The target is a bacterial WGR domain-containing protein, or possibly one domain of it, with this sequence: MSHRASFGHLALVYVGKYLSLEVMQSAAGHYIGTRDSEGPVSRESNEYFRSAASAQRALERGGWTQLPNP

The starting binder is an antibody Fv: VH: EVQLVESGGGLVQPGGSLRLSCAASGFTFKYSEMNWVRQAPGKGLEWVGFIRNKPSGETTEYSTSVKGRFTISRDNSKNTLYLQMNSLRAEDTAVYYCAREKFFFTITFWGQGTLVTVSS VL: DIQMTQSPSSLSASVGDRVTITCRASSSVSYLHWYQQKPGKAPKLLIYDANQLKSGVPSRFSGSGSGTDYTLTISSLQPEDFATYYCQQYKDNIITFGQGTKLEIK

The predicted pose of the binder on its target:
Amino acid sequence: MSHRASFGHLALVYVGKYLSLEVMQSAAGHYIGTRDSEGPVSRESNEYFRSAASAQRALERGGWTQLPNP
Amino acid sequence: EVQLVESGGGLVQPGGSLRLSCAASGFTFKYSEMNWVRQAPGKGLEWVGFIRNKPSGETTEYSTSVKGRFTISRDNSKNTLYLQMNSLRAEDTAVYYCAREKFFFTITFWGQGTLVTVSS
Amino acid sequence: DIQMTQSPSSLSASVGDRVTITCRASSSVSYLHWYQQKPGKAPKLLIYDANQLKSGVPSRFSGSGSGTDYTLTISSLQPEDFATYYCQQYKDNIITFGQGTKLEIK
């Protein structure tokens, strides 16, 4: 149940990788996404957040929406 | 471990056609976005186009310099990327690189290239 | 297509110098990356998304910029840094490279 909410949907479907959701940084702002040893793999959130802290709160509380495709 | 090996380059007359192949190994090819990038002798890099991965529908995009003349395709069962080049011109003379794309549209792994020479 | 113009086209510098290379886009881009290419070799990614250092790249490399104006900086040039540098943009399904900046030993 929470396990499905903890992993990147787009990473699995479009990249074939089962990766945990985490706060990521980009030039557009912070986002909820996934990474592997080579770097970023997916953006999962529609939203960009102004700070890592606000993105982390959104991740923990479900205050974000799933980007429908890459 | 990741390998990209281009083949099919050679000498061709203007107006001619040529098909390049790229054999891929060491990664799950069907999940990778793949690019062709070329470099004319002594010149800079020029993006040719890309093909999306299988989940994204394997759709293609091209630079304006080749659109309508070049076609990118892939055979995921053979881990092979292709570039069909038609109506070749002298300005198409270049080393053609097969390249693997990662997130943010970064081009992270490149083959050794294959030379195409378009000359009368 | 978005045109990418690098400055300078070439420069000579000494080991230990601070080097700055600029990349200007004809209109705003979505992503901007920097590559290094040595003779006879394929390009190598240095910096992605304007300022994110690729894993394994020395910290003397840094990137900055937004919109149309971007900069690659090498804070203290090393002998292995003599190469050609390219910026690459992405916007609206199109990738474009800058024309390159050749960095030579003085």

Numbering runs sequentially along each chain, not by an antibody scheme. The site on the target includes a helical patch around Y14 and V15, a stretch from Q25 to A27, the strand residue Y31, and an acidic loop bearing D36 and E38 that leads into a strand from P40 to R43. All structures and binding effects here are model predictions, and experiments might show something different. Each mutant is made from and compared with the incumbent, the best design so far.

What happens with VH Y31->W, S56->M and F103->S together? VH Y31 lies against target Y14, V15 and G16, VH S56 grazes target Y14, and VH F103, in CDR-H3, covers the target strand from P40 to R43.

Result: The mutant comes out far behind in the prediction, with no reliable placement on the target. Losing the ring over the strand is a plausible cause, but the three replacements cannot be separated.

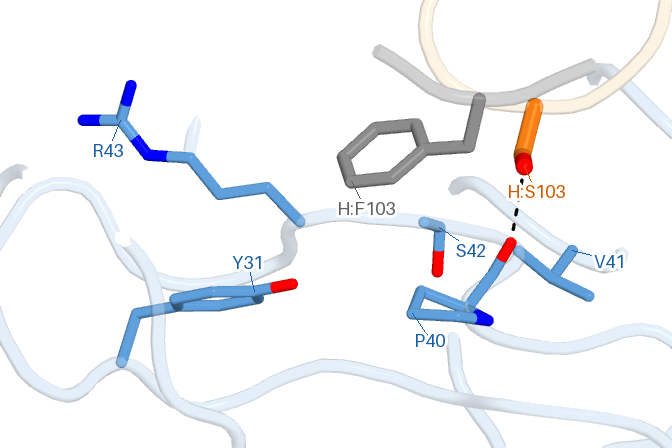
VH F103->S is shown by target Y31 and P40 to R43, with the old side chain gray, the new one orange and target residues blue. Dashes in these pictures mark polar contacts in a single prediction; a bond that most other predictions lack is treated as absent in the text.

How does VH F103->L fare alongside VH S56->G? Leucine offers the target strand a smaller hydrophobic group, while glycine removes the side chain that brushes target Y14.

Result: This pair also falls far behind, and its pose is uncertain. Hydrophobicity alone may not replace a flat ring, though glycine could also loosen CDR-H2.

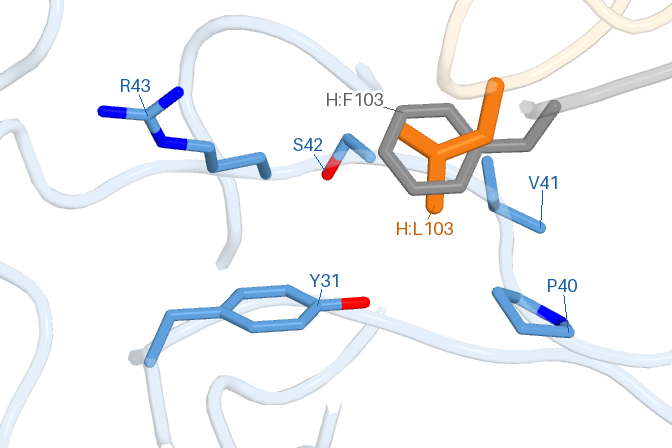
VH F103->L appears beside target Y31 and P40 to R43.

What follows from VH Y31->S with VH F104->V? The tyrosine, in CDR-H1, rests on the helical patch, and the phenylalanine meets target S26, Y31 and P40.

Result: The prediction puts the mutant far behind and settles on no trustworthy pose. Both side chains shrink, so lost packing at either could be responsible.

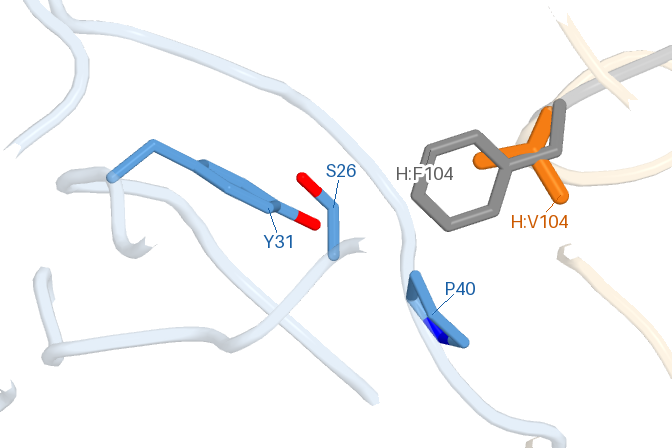
VH F104->V, overlaid on the incumbent's pose, is shown with target S26, Y31 and P40.

What about VH Y31->F with VL D49->P? The first takes only the hydroxyl off the ring at the helical patch. The second replaces a CDR-L2 aspartate that touches target S26 and hydrogen-bonds to the backbone of target A27.

Result: Again the mutant lands far behind, without a dependable pose. Proline lacks aspartate's polar side chain and constrains the loop, but the missing hydroxyl may matter too.

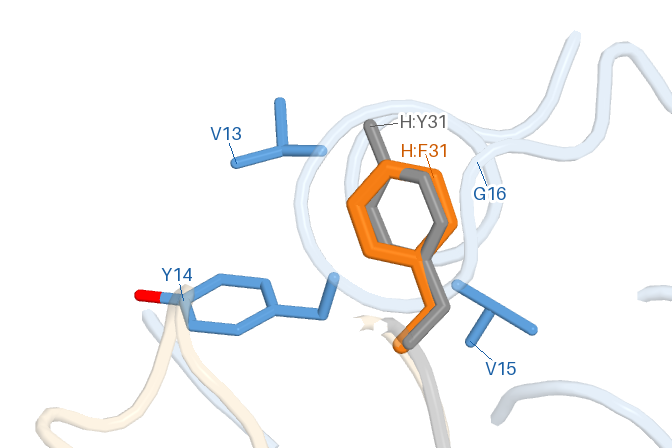
VH Y31->F, overlaid on the incumbent's pose, faces target V13 to G16.

What does VH Y31->S do alone, exchanging the ring against target Y14, V15 and G16 for a small polar group?

Result: It comes out far behind in the prediction, and the binder cannot be placed with confidence. This replacement suffices for a large loss, probably because serine is too short to cover the helical patch.

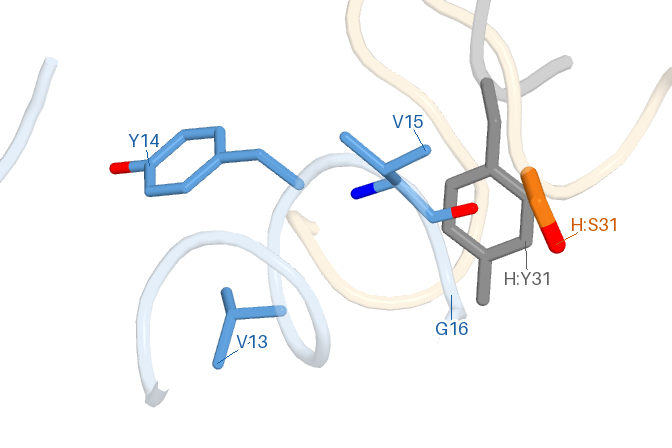
VH Y31->S is drawn with target V13 to G16.

How does VH K102->R compare? This CDR-H3 lysine forms salt bridges with target D36 and E38, close to the like charge of target K17.

Result: The mutant comes out ahead in the prediction and becomes the incumbent. Arginine, still near target K17, keeps both salt bridges, lies against E38 and adds hydrogen bonds to the target backbone at G39 and P40. Its broad guanidinium group likely helps by serving acidic side chains and backbone carbonyls at once.

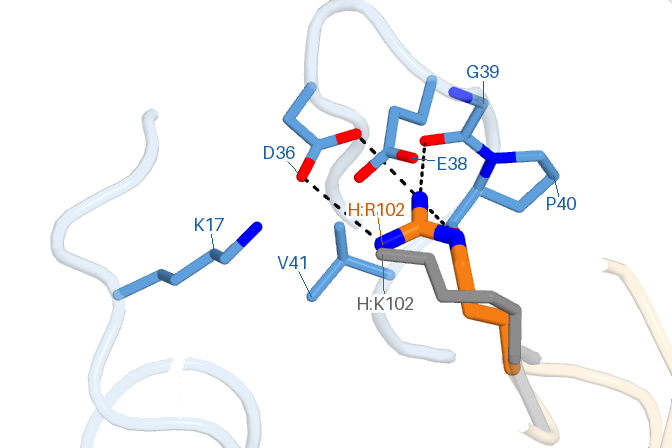
VH K102->R sits among target K17, D36 and E38 to V41.

Where do VH Y31->N, VH F104->G and VL D49->E lead? The old residues contact, respectively, the helical patch, target S26, Y31 and P40, and target S26 and A27.

Result: The combination finishes behind the incumbent. Asparagine keeps only target V15, glycine makes no lasting contact, and glutamate skims the surface without the hydrogen bond to target A27. Thinner contact probably explains the loss, though not why it is milder than with VH Y31->S alone.

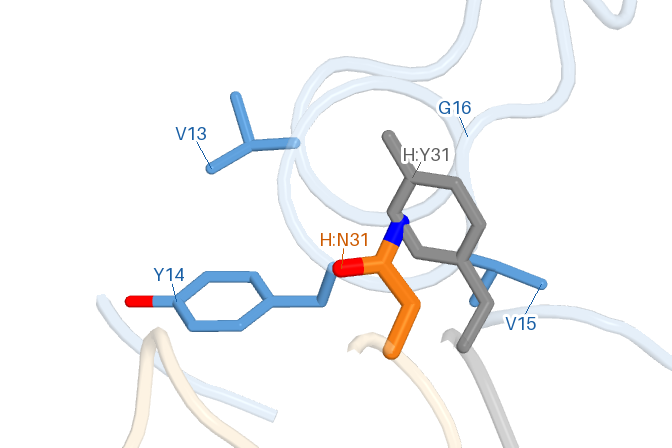
VH Y31->N is shown next to target V13 to G16.

What comes of VH E33->S in CDR-H1 with VL K54->Q in CDR-L2? Neither charged residue touches the target consistently.

Result: The prediction places this mutant ahead, and both replacements are carried forward. The serine makes no steady contact, and the glutamine only grazes target E38, so contacts do not explain the gain.

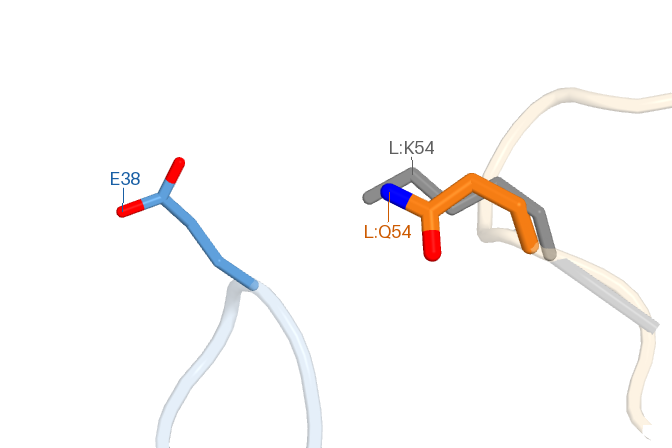
VL K54->Q appears with target E38.

How does the interface respond to VH P55->W, F103->Y and F104->W? The proline rests on target Y14, while the phenylalanines together cover target S26, Y31 and P40 to R43.

Result: The mutant trails far behind, and its pose shifts. VH W55 meets target V15 and G16, VH Y103 keeps only P40, and VH W104 moves to S42, R43 and P70. VH Y31 trades target V15 and G16 for K17, and VH R102 loses its bond to target G39. The combined bulk seems to push the binder out of register.

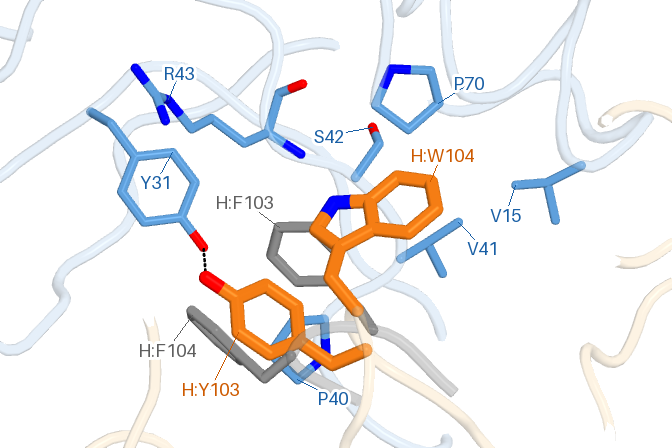
VH F103->Y and F104->W are drawn with target V15, Y31, P40 to R43 and P70.

What if VH F103->Y comes with VH P55->I instead? The ring on the target strand gains a hydroxyl, and a branched side chain replaces the proline at target Y14.

Result: This one comes out far behind as well, with no convincing pose. The hydroxyl may fit poorly, or CDR-H2 may need proline's rigidity.

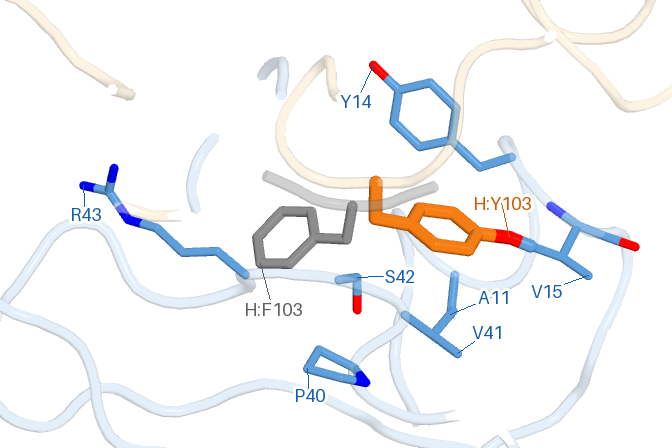
VH F103->Y is shown with target A11, Y14, V15 and P40 to R43.

What is the effect of VH S32->T, VH E101->Q and VL I94->T? These positions, in CDR-H1, CDR-H3 and CDR-L3, have no persistent contact with the target.

Result: Together they come out ahead in the prediction, and all three join the incumbent. None engages the target, but VL Q54 gains a hydrogen bond to the backbone of target E38. A subtle adjustment of the loops is possible, with no single replacement taking the credit.

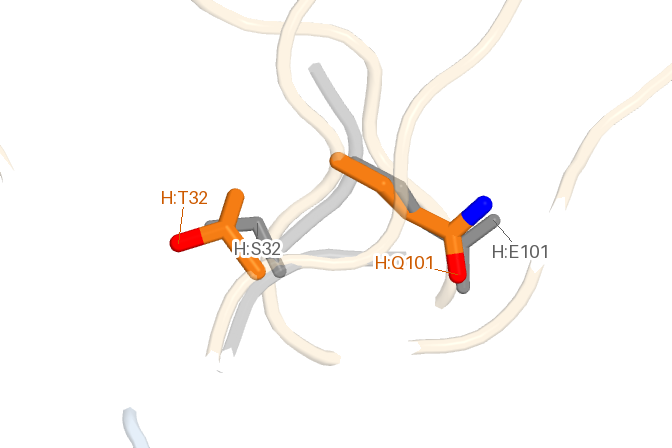
VH S32->T and E101->Q are shown, with no target residue near enough to draw.

What does reversing a charge with VH R100->E do? This CDR-H3 arginine forms a salt bridge with target E38.

Result: The mutant comes out about level and is not kept. The glutamate makes no steady contact, and VH R102 loses its salt bridge to target E38 and its bond to the P40 backbone. VH F109 now lies against target E38, which may compensate.

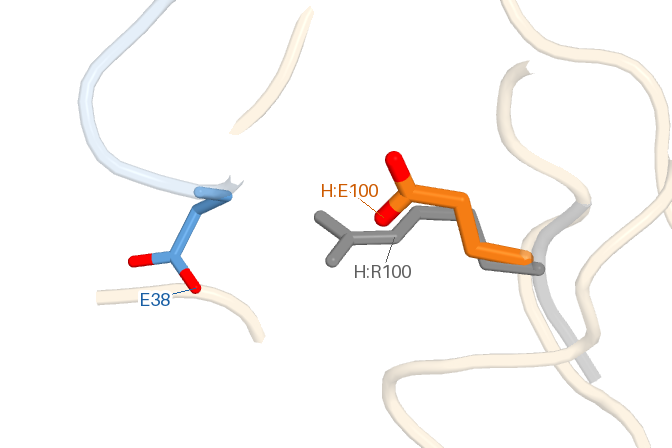
VH R100->E is drawn beside target E38.

How does VL S55->H fare, at a CDR-L2 position that just brushes target S37?

Result: The prediction is essentially a tie, so the incumbent stays. Histidine touches target S37 just as lightly, suggesting an edge position with room to spare.

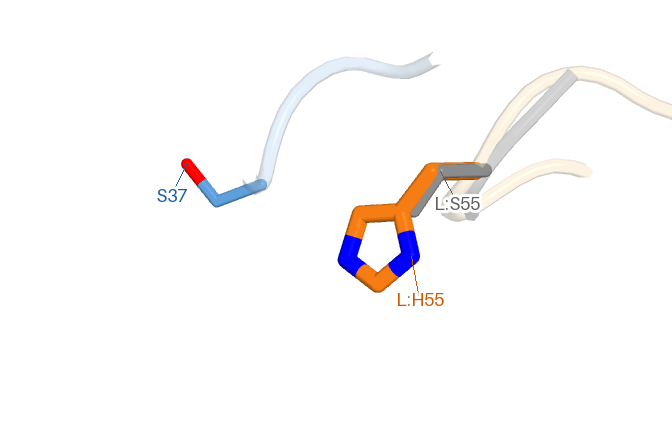
VL S55->H appears near target S37.

What happens with VH F103->W, VL Y48->R and VL S55->T? The phenylalanine covers target P40 to R43, the framework tyrosine leans on target P40, and the serine grazes target S37.

Result: The mutant ends up far behind. Tryptophan gives up target P40 and reaches P70, arginine still meets P40, and threonine skims S37 and E38. VH F104 trades target P40 for Y31, and VL Q52 loses its hydrogen bond to the backbone of target Q25. Dismantling the aromatic cluster around target P40 is a likely cause.

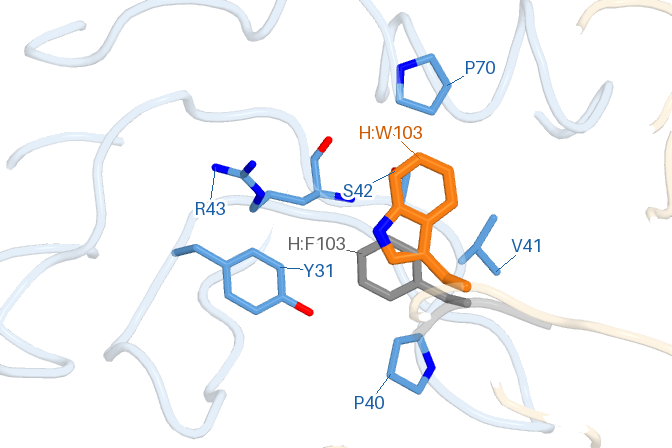
VH F103->W is shown with target Y31, P40 to R43 and P70.

Where do VH R100->N, VH R102->V and VL Q52->Y leave the design? Both arginines pair with target E38, VH R102 also holds target D36 and the G39 and P40 backbone, and the glutamine bonds to the backbone of target Q25.

Result: The design comes out far behind in the prediction, in a different pose. Asparagine has no stable contact, valine only brushes target P70, and tyrosine lies on target G39 and P40. Losing the polar anchors together probably lets the binder reorient.

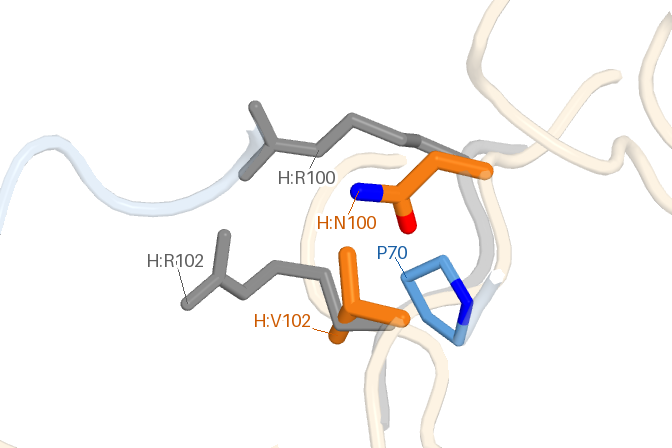
VH R102->V and R100->N are shown with target P70, the old binder overlaid on the new pose.

The best design overall carries VH S32->T, E33->S, E101->Q and K102->R with VL K54->Q and I94->T. It comes out far ahead of the start in the prediction, with a confidently modelled interface: VH: EVQLVESGGGLVQPGGSLRLSCAASGFTFKYTSMNWVRQAPGKGLEWVGFIRNKPSGETTEYSTSVKGRFTISRDNSKNTLYLQMNSLRAEDTAVYYCARQRFFFTITFWGQGTLVTVSS VL: DIQMTQSPSSLSASVGDRVTITCRASSSVSYLHWYQQKPGKAPKLLIYDANQLQSGVPSRFSGSGSGTDYTLTISSLQPEDFATYYCQQYKDNTITFGQGTKLEIK

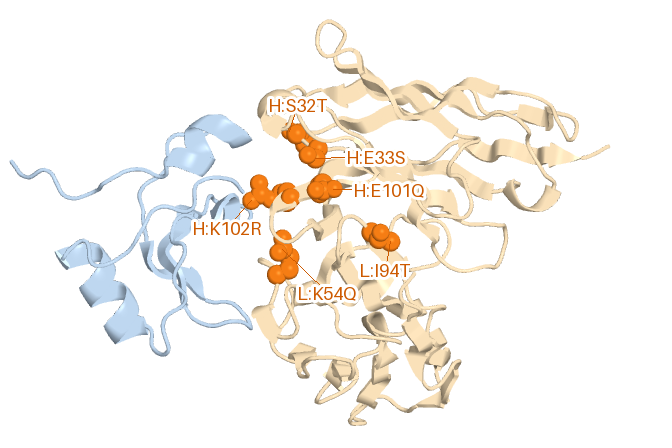
The final complex shows the target in pale blue and the binder in pale orange, with side chains that differ from the start as orange spheres.

Against this target, the predictions favor aromatic rings gathered around target P40: phenylalanines at VH 103 and 104 and tyrosine at VL 48, although these are only ever changed alongside other positions. Single replacements give firmer support to tyrosine at VH 31, covering the helical patch, and to arginine at VH 102, reaching both the acidic loop and the neighboring backbone. VH P55 adds packing against target Y14, while polar side chains at VH N53 and VL D49, Q52 and Q54 mark the positions that bond to the target backbone at Y14, A27, Q25 and E38, respectively.

The predictions disfavor shrinking the central rings, crowding their positions with larger ones, or removing several polar anchors at once. They tolerate glutamate at VH 100 and histidine at VL 55, so even a salt bridge can be dispensable. Beyond the arginine at VH 102, the predicted gains come from groups of neutral polar replacements beside or away from the interface, with the aromatic core left intact.